The target is bacterial thioredoxin.

Target sequence: MSNDAIELTTDNFEAEVLESDLPVVVDFWAEWCGPCKALSPLVDELAAEYDGQVKVGKVDIDSNTHLANEHRIQAVPTLIFFHKGHVLRRLTGNVSRSQLEEMFEQLVEVAEEDEA

Starting nanobody binder, numbered sequentially along its chain: QVQLVESGGGLVQTGDSLRLSCAASGRTFSIDVMGWFRQAPGKERELVAAIVVGDGITYYADFAKGRFTISRDNAKNMLYLRMSSLKPEDTAVYYCAAYVLYTSGGAVYYNDYWGQGTQVTVSS

Structure prediction before any mutation:
Amino acid sequence: MSNDAIELTTDNFEAEVLESDLPVVVDFWAEWCGPCKALSPLVDELAAEYDGQVKVGKVDIDSNTHLANEHRIQAVPTLIFFHKGHVLRRLTGNVSRSQLEEMFEQLVEVAEEDEA
Amino acid sequence: QVQLVESGGGLVQTGDSLRLSCAASGRTFSIDVMGWFRQAPGKERELVAAIVVGDGITYYADFAKGRFTISRDNAKNMLYLRMSSLKPEDTAVYYCAAYVLYTSGGAVYYNDYWGQGTQVTVSS
């Protein structure tokens, strides 16, 4: 991993996501999830592209069952978009690269507007 | 739907081996993934090992690699966990789990079923 997507667990989620100064995209995944494996490289590429503007993290739902339940995960992959500790969007299933890029651009725009 | 009953837990010494068993009944043809999880006092339940029923692909948590082996007898609907070189930190309630999966819209939805657990205690 390039250091751009971080491993999120019950122990670090509050600090890394809820208390983050940056908008955060969280990828909930599982080892048995084929579509998760297909999405993972795209998520990693975008994490690198938006480093310093958007924080990207991944949660293994089997290793973090309480965290997955707390966010009511019923399917994988699920992407949850956070800003200032609040959920802005949830996406479940496949997304195209262009759709995901647009969502990342919108997060950057929202964060920059809040600073103005 | 799916019922799971664990057995084989107990009190053992550091370095011992132990085999856990899980009997599945009910709608067992629907099961896509089975696994063992554990929960020590004050800790979150965590994956130990999982097996995909159809192709037999296995996954292990880092602490289990090289010490634990998951296996399944498809004809008997039995799941096993052979644990060797046990350490006090392996002390936990061990749960059998089964997932029924279905895919829609590029997402994998899951219903999970759990046993009541079997206690494993490893003394020093």

All structures here are computed, and every verdict on binding is a prediction drawn from a modelled interface, not a measurement.

## Variant 1: Y59K, Y99Q and G105P

In the binder's CDR2, Y59 lies against target E31 and hydrogen-bonds to its backbone and to target K37. In CDR3, Y99 rests on target W32 and hydrogen-bonds to target D62, while G105 grazes target G93 and N94.

With Y59K, Y99Q and G105P, predicted binding falls sharply. No reliable pose emerges. Losing two aromatic rings and stiffening the loop could each do harm, but their effects cannot be separated. The starting design is kept.

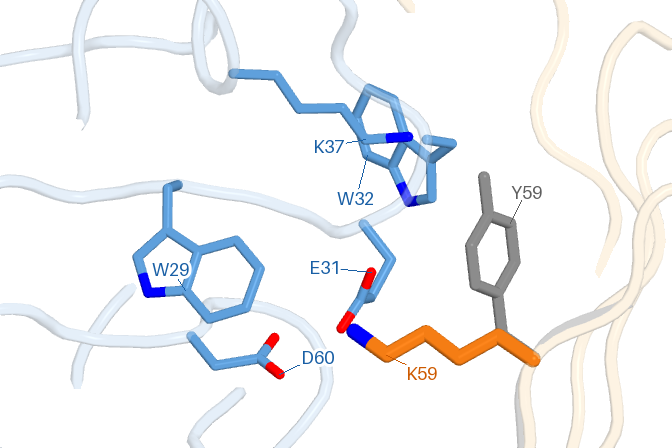
Y59K laid onto the earlier pose near target E31, W32 and K37, with the old side chain gray, the new one orange and target residues blue. These views use one predicted model apiece and draw its polar contacts as dashes; the text follows the consensus of the predictions, so the two can differ.

## Variant 2: Y99S

This replacement changes only binder Y99, the residue bridging target W32 and D62.

Y99S appears highly unfavorable to predicted binding, and the model cannot place the binder with confidence. Serine keeps a hydroxyl, but it is probably too short to reach D62 and has no ring to cover W32. The starting design stays.

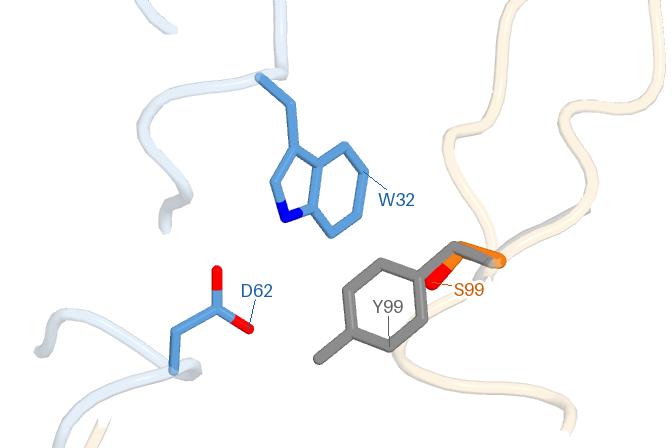
Y99S laid onto the earlier pose, with target W32 and D62.

## Variant 3: V100P, Y110L and D112P

All three positions are in CDR3. V100 and D112 have no lasting target contact. Y110 nestles among target W32, I61, Q74 and A75, donates a hydrogen bond to the backbone of I73, and pairs its own backbone with that of Q74.

If we introduce V100P, Y110L and D112P, we see much looser predicted binding. The pose becomes uncertain. Leucine may fill the site poorly, or the prolines may distort the loop. None of the three is retained.

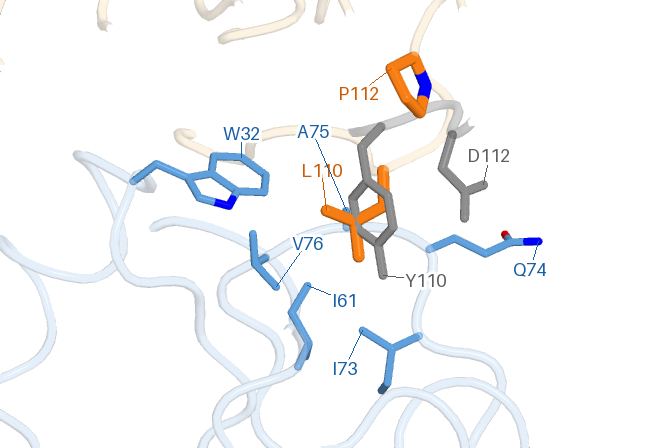
Y110L and D112P, with target W32, I61 and I73 to V76.

## Variant 4: Y110F

Y110F removes just the hydroxyl through which binder Y110 bonds to the backbone of target I73.

The variant is predicted to bind better than the starting design. F110 keeps the contacts with target W32, I61, Q74 and A75, including the backbone bond. Elsewhere, binder F37 gains contact with target T65 and binder R45 gains a backbone hydrogen bond to it, while binder Y59 loses its bond to target K37.

The ring, then, seems to be what matters. A buried hydroxyl must repay the cost of leaving water, and this one may not have done so. Y110F is carried forward in the best design so far.

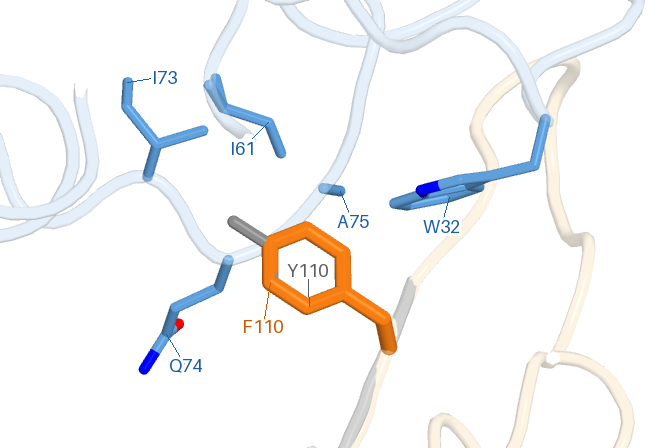
Y110F, with target W32, I61, I73, Q74 and A75.

## Variant 5: D32A, V108T and F110L

Binder D32, in CDR1, makes no regular contact. In CDR3, V108 sits against target W32, C33 and P35 and shares a backbone hydrogen bond with V76, while F110 occupies the site beside target I61.

Predicted binding after D32A, V108T and F110L is greatly reduced, with no dependable pose. Threonine resembles valine in shape but brings a hydroxyl to a nonpolar patch, and leucine gives up the flat ring. Either could be responsible, and D32A cannot be excluded. All three are dropped.

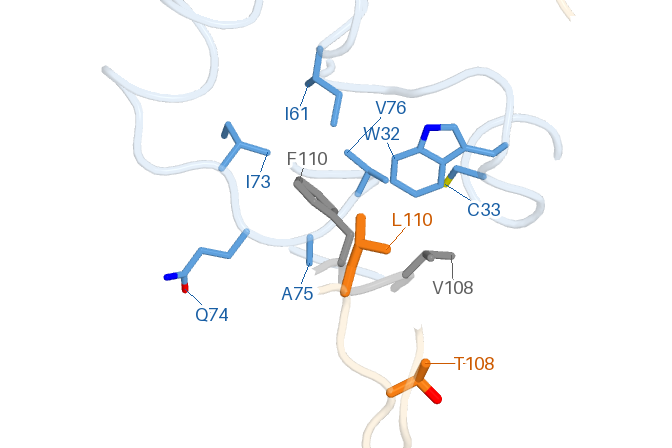
F110L and V108T laid onto the earlier pose, with target W32, C33, I61 and I73 to V76.

## Variant 6: L101F

Binder L101, in CDR3, leans on target W32. L101F makes this side chain larger and aromatic.

Placed in the best design so far, it seems strongly unfavorable to predicted binding. F101 still touches W32 and binder F110 gains contact with target V76, but binder V33, in CDR1, loses W32. The ring may shift the packing around the tryptophan in this setting, although such modest changes hardly explain so large a drop. L101 is kept.

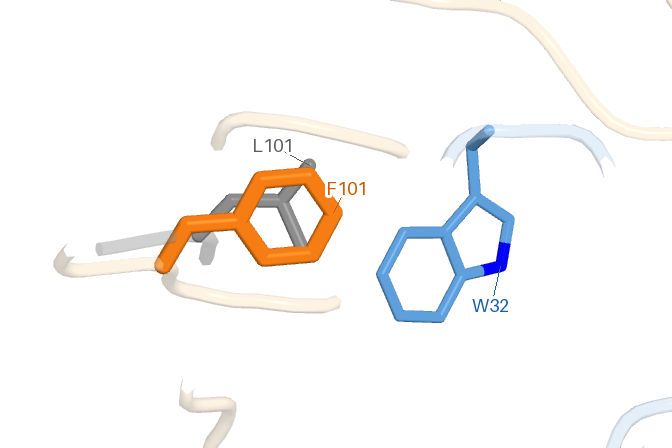
L101F beside target W32.

## Variant 7: Y99M

Y99M puts a flexible, nonpolar chain in place of the binder tyrosine that touches target W32 and bonds to D62.

The model predicts much looser binding. M99 still reaches W32, but the hydrogen bond to D62 is gone. Nonpolar contact alone appears insufficient here: tyrosine probably serves by holding a hydroxyl toward the aspartate on a rigid ring. Y99 stays.

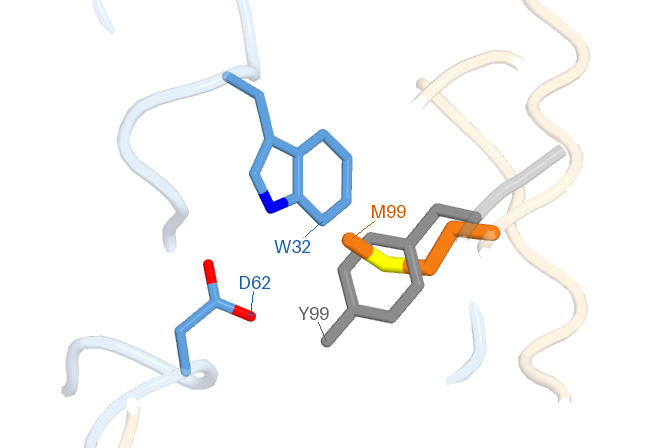
Y99M, with target W32 and D62.

## Variant 8: Y99K, F110L and D112P

These replacements alter both of the binder's CDR3 rings on target W32, namely Y99 and F110, along with the noncontacting D112.

The variant performs far worse in prediction than the best design so far, and the model settles on no clear pose. Lysine could in principle pair with target D62, but any such attraction evidently fails to offset the combined changes. The variant is set aside.

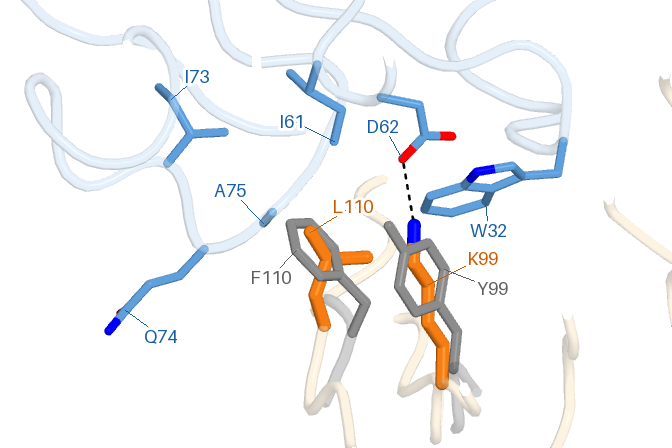
F110L and Y99K, with target W32, I61, D62 and I73 to A75.

## Variant 9: Y59N, Y99N and V108L

Binder Y59 now rests against target E31, Y99 spans target W32 and D62, and V108 covers target W32, C33 and P35.

With Y59N, Y99N and V108L, expected binding drops steeply, and the binder's placement is unreliable. Asparagine lacks tyrosine's reach and broad face, while leucine may crowd a space that suits valine. Given the earlier results at position 99, Y99N alone might suffice. None is adopted.

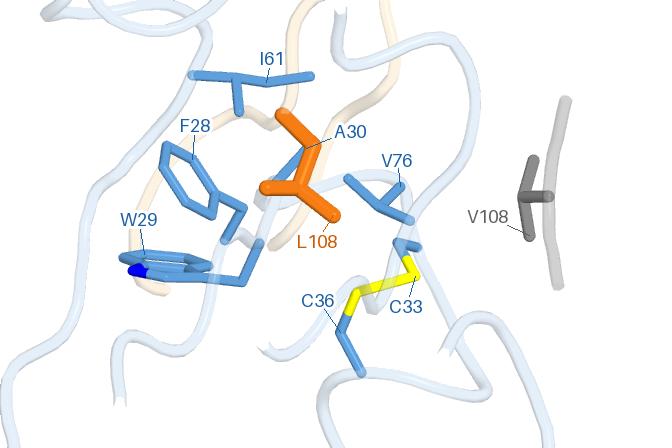
V108L laid onto the earlier pose, with nearby target residues including W29, C33, C36, I61 and V76.

## Variant 10: F29S, L101F and N111H

Of these binder positions, only L101 consistently touches the target, at W32. F29 is in CDR1 and N111 in CDR3.

Together, F29S, L101F and N111H appear unfavorable to predicted binding. F101 keeps W32, S29 and H111 make no stable contacts, and binder F37 loses target T65. The decline is milder than with L101F alone, hinting that the surrounding sequence matters. The best design so far is unchanged.

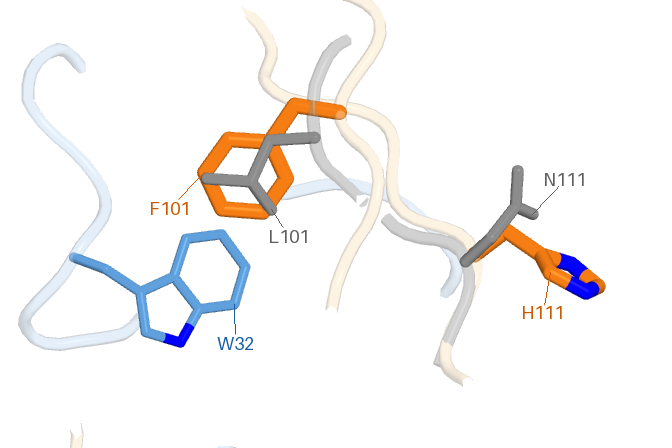
L101F and N111H, with target W32.

## Variant 11: V33I, Y99P and L101K

Binder V33, Y99 and L101 all touch target W32, and Y99 also bonds to target D62.

Introducing V33I, Y99P and L101K gives far looser predicted binding. No trustworthy pose is found. Proline removes the aromatic ring and its hydroxyl, and lysine brings charge to a nonpolar cluster. The more conservative V33I cannot be judged in this company. All are discarded.

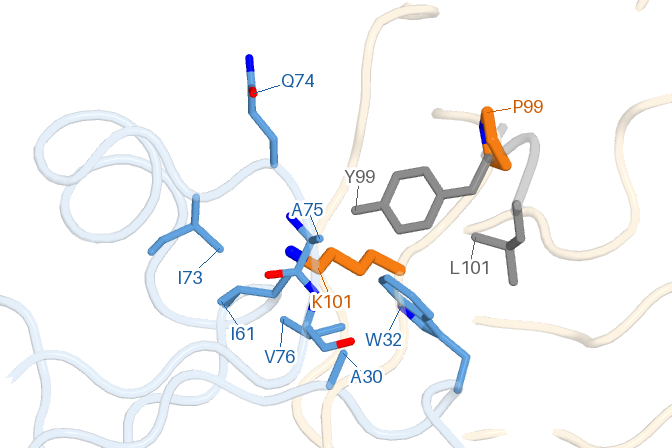
Y99P and L101K laid onto the earlier pose, with target residues including W32, I61 and I73 to V76.

## Variant 12: G106D

Binder G106, in CDR3, only brushes target P35, V76, P77, G93 and N94. G106D adds a charged side chain there.

This variant is predicted to bind less well than the best design so far. D106 contacts target G93 and forms a backbone hydrogen bond with N94, but binder G105 loses its own backbone bond to N94. The bond is merely traded, and the aspartate may be costly to accommodate in a close-fitting turn. G106 stays.

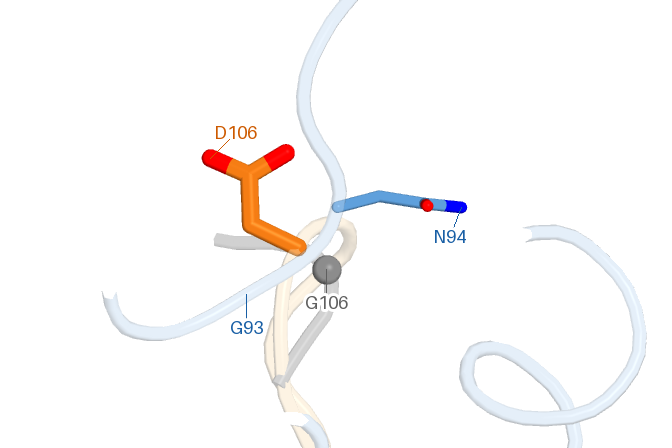
G106D, with target G93 and N94.

## Variant 13: Y102R

Binder Y102 lies in CDR3 but has no persistent target contact.

Predicted binding after Y102R is essentially unchanged. R102 does not engage the target either, and the loss of a hydrogen bond from binder E44 to the backbone of target T65 has no evident cost. The position probably tolerates charge because it lies outside the interface. Y102 is retained.

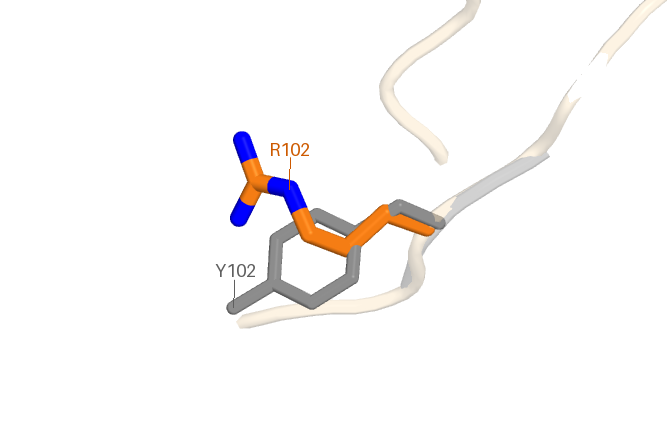
Y102R, with no target residue close enough to be drawn.

## Variant 14: D112L

D112L exchanges an acidic CDR3 residue, which has no regular target contact, for a nonpolar one.

It seems that this replacement is favorable to predicted binding. L112 also stays clear of the target, so the contacts do not explain the gain. It might steady the loop or lessen repulsion from an acidic target, but both ideas are conjecture. D112L joins Y110F in the best design so far.

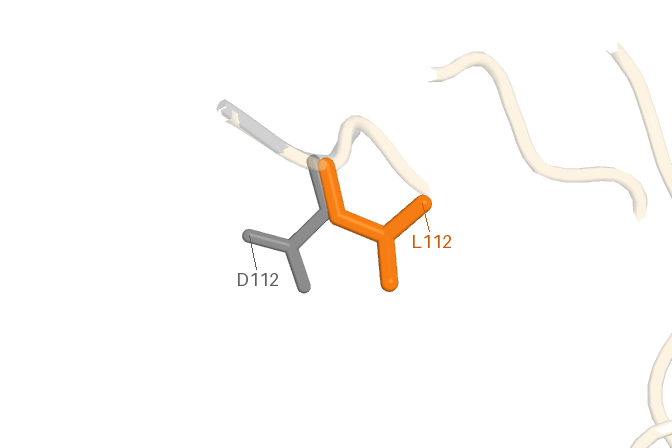
D112L, with no target residue near enough to appear.

## Variant 15: G54S, L101F and N111H

Binder G54, in CDR2, and N111 make no sustained contact, while L101 lies against target W32.

If we introduce G54S, L101F and N111H, predicted binding holds about steady. F101 touches W32, and S54 and H111 remain off the target. Binder F110 gains target V76, whereas binder V33 loses W32 and Y59 loses its bond to the backbone of target E31. The V33 loss also accompanied the steep fall with L101F alone, so it is unlikely to explain that fall by itself. These replacements are not taken up.

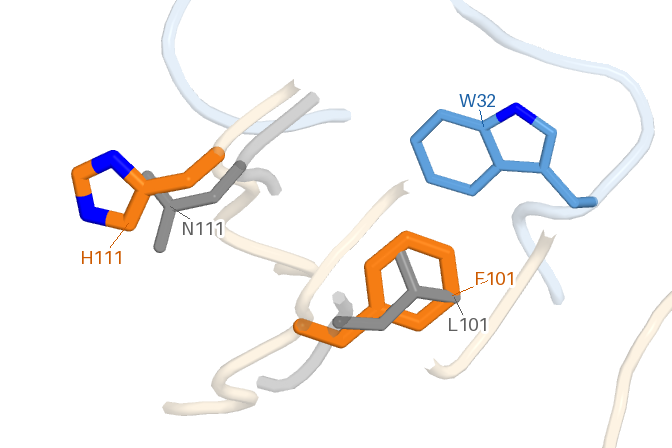
L101F and N111H, shown with target W32.

## Variant 16: G54S, L101F and T103Y

Here G54S and L101F, the latter at target W32, are combined with T103Y, at a binder CDR3 position without lasting contact.

The variant is predicted to outperform the best design so far. F101 lies on W32, binder V33 keeps its contact there, and neither S54 nor Y103 engages the target. The difference from variant 15 could come from adding Y103 or from keeping N111, perhaps through the shape of the loop. No single replacement can be credited, and all three are carried forward.

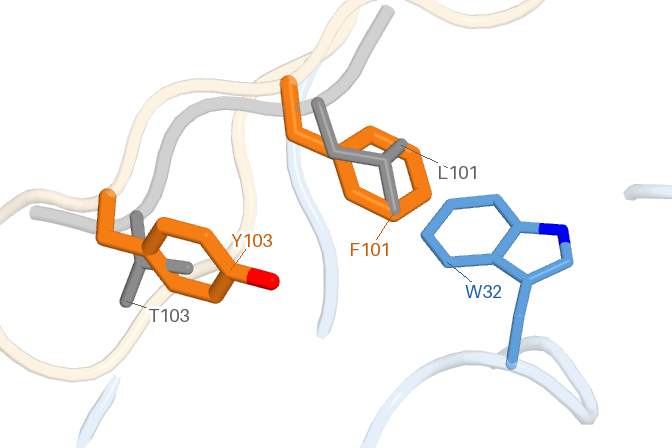
L101F and T103Y, with target W32.

## Variant 17: F110I

Binder F110 contacts target W32, I61, Q74 and A75. F110I keeps the position nonpolar but makes it smaller and branched.

Predicted binding is greatly reduced. I110 retains W32 and the backbone bond with Q74, but no longer fits against I61, Q74 or A75. The site appears to need the length and flat face of a ring, which also agrees with the poor predictions for every variant containing L110. F110 stays.

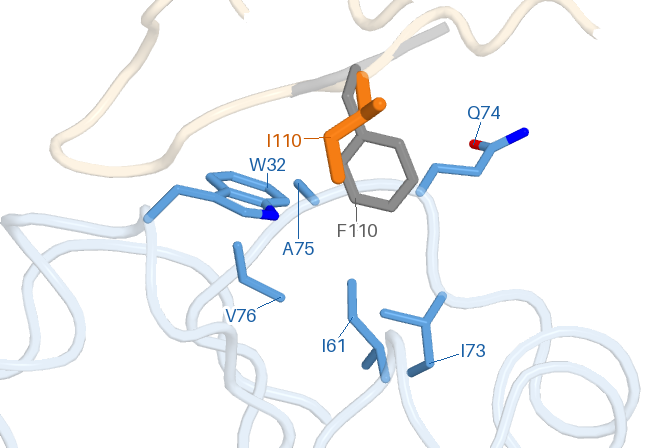
F110I, with target W32, I61 and I73 to V76.

## The resulting design

The best design overall is variant 16, which carries G54S, L101F, T103Y, Y110F and D112L. Its modelled interface is confident, and it is predicted to bind far better than the starting design.

Final sequence: QVQLVESGGGLVQTGDSLRLSCAASGRTFSIDVMGWFRQAPGKERELVAAIVVSDGITYYADFAKGRFTISRDNAKNMLYLRMSSLKPEDTAVYYCAAYVFYYSGGAVYFNLYWGQGTQVTVSS

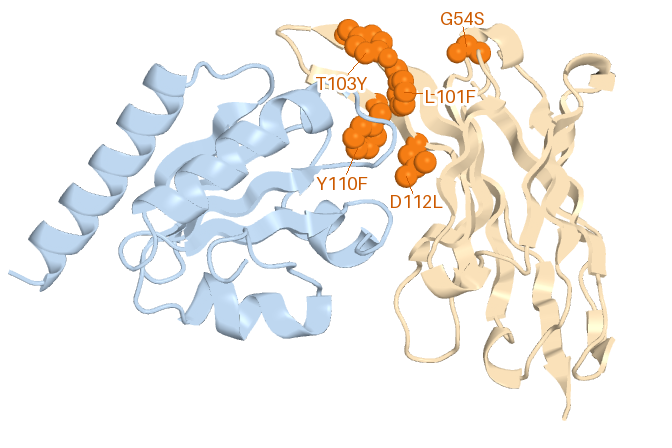
The whole final complex, with the target pale blue, the binder pale orange and the side chains that differ from the start as orange spheres.

## What the predictions favor

The interface centers on target W32, surrounded by binder V33, Y59, Y99, F101, V108 and F110. The predictions favor tyrosine at 99, where a ring covers W32 and a hydroxyl reaches target D62. At 110 they favor phenylalanine, which fills the site by target I61, Q74 and A75 and does better without a hydroxyl. Position 101 can hold leucine or phenylalanine, but the value of the larger residue depends on the rest of the sequence.

Binder G105, V108 and F110 make backbone hydrogen bonds with target N94, V76 and Q74, respectively. Framework residues F37, E44, R45 and L47, never varied, hold the target's D62 to H66 stretch. Tyrosine at 59 and valine at 108 are sensible to keep, though they were changed only in combinations. Away from the interface, leucine is favored over aspartate at 112, for reasons the contacts do not reveal.

The predictions argue against replacing Y99, putting an aliphatic side chain at 110 or placing aspartate at 106. Prolines in CDR3 also deserve caution: every variant that introduced one fared badly, although always alongside the loss of a key aromatic ring.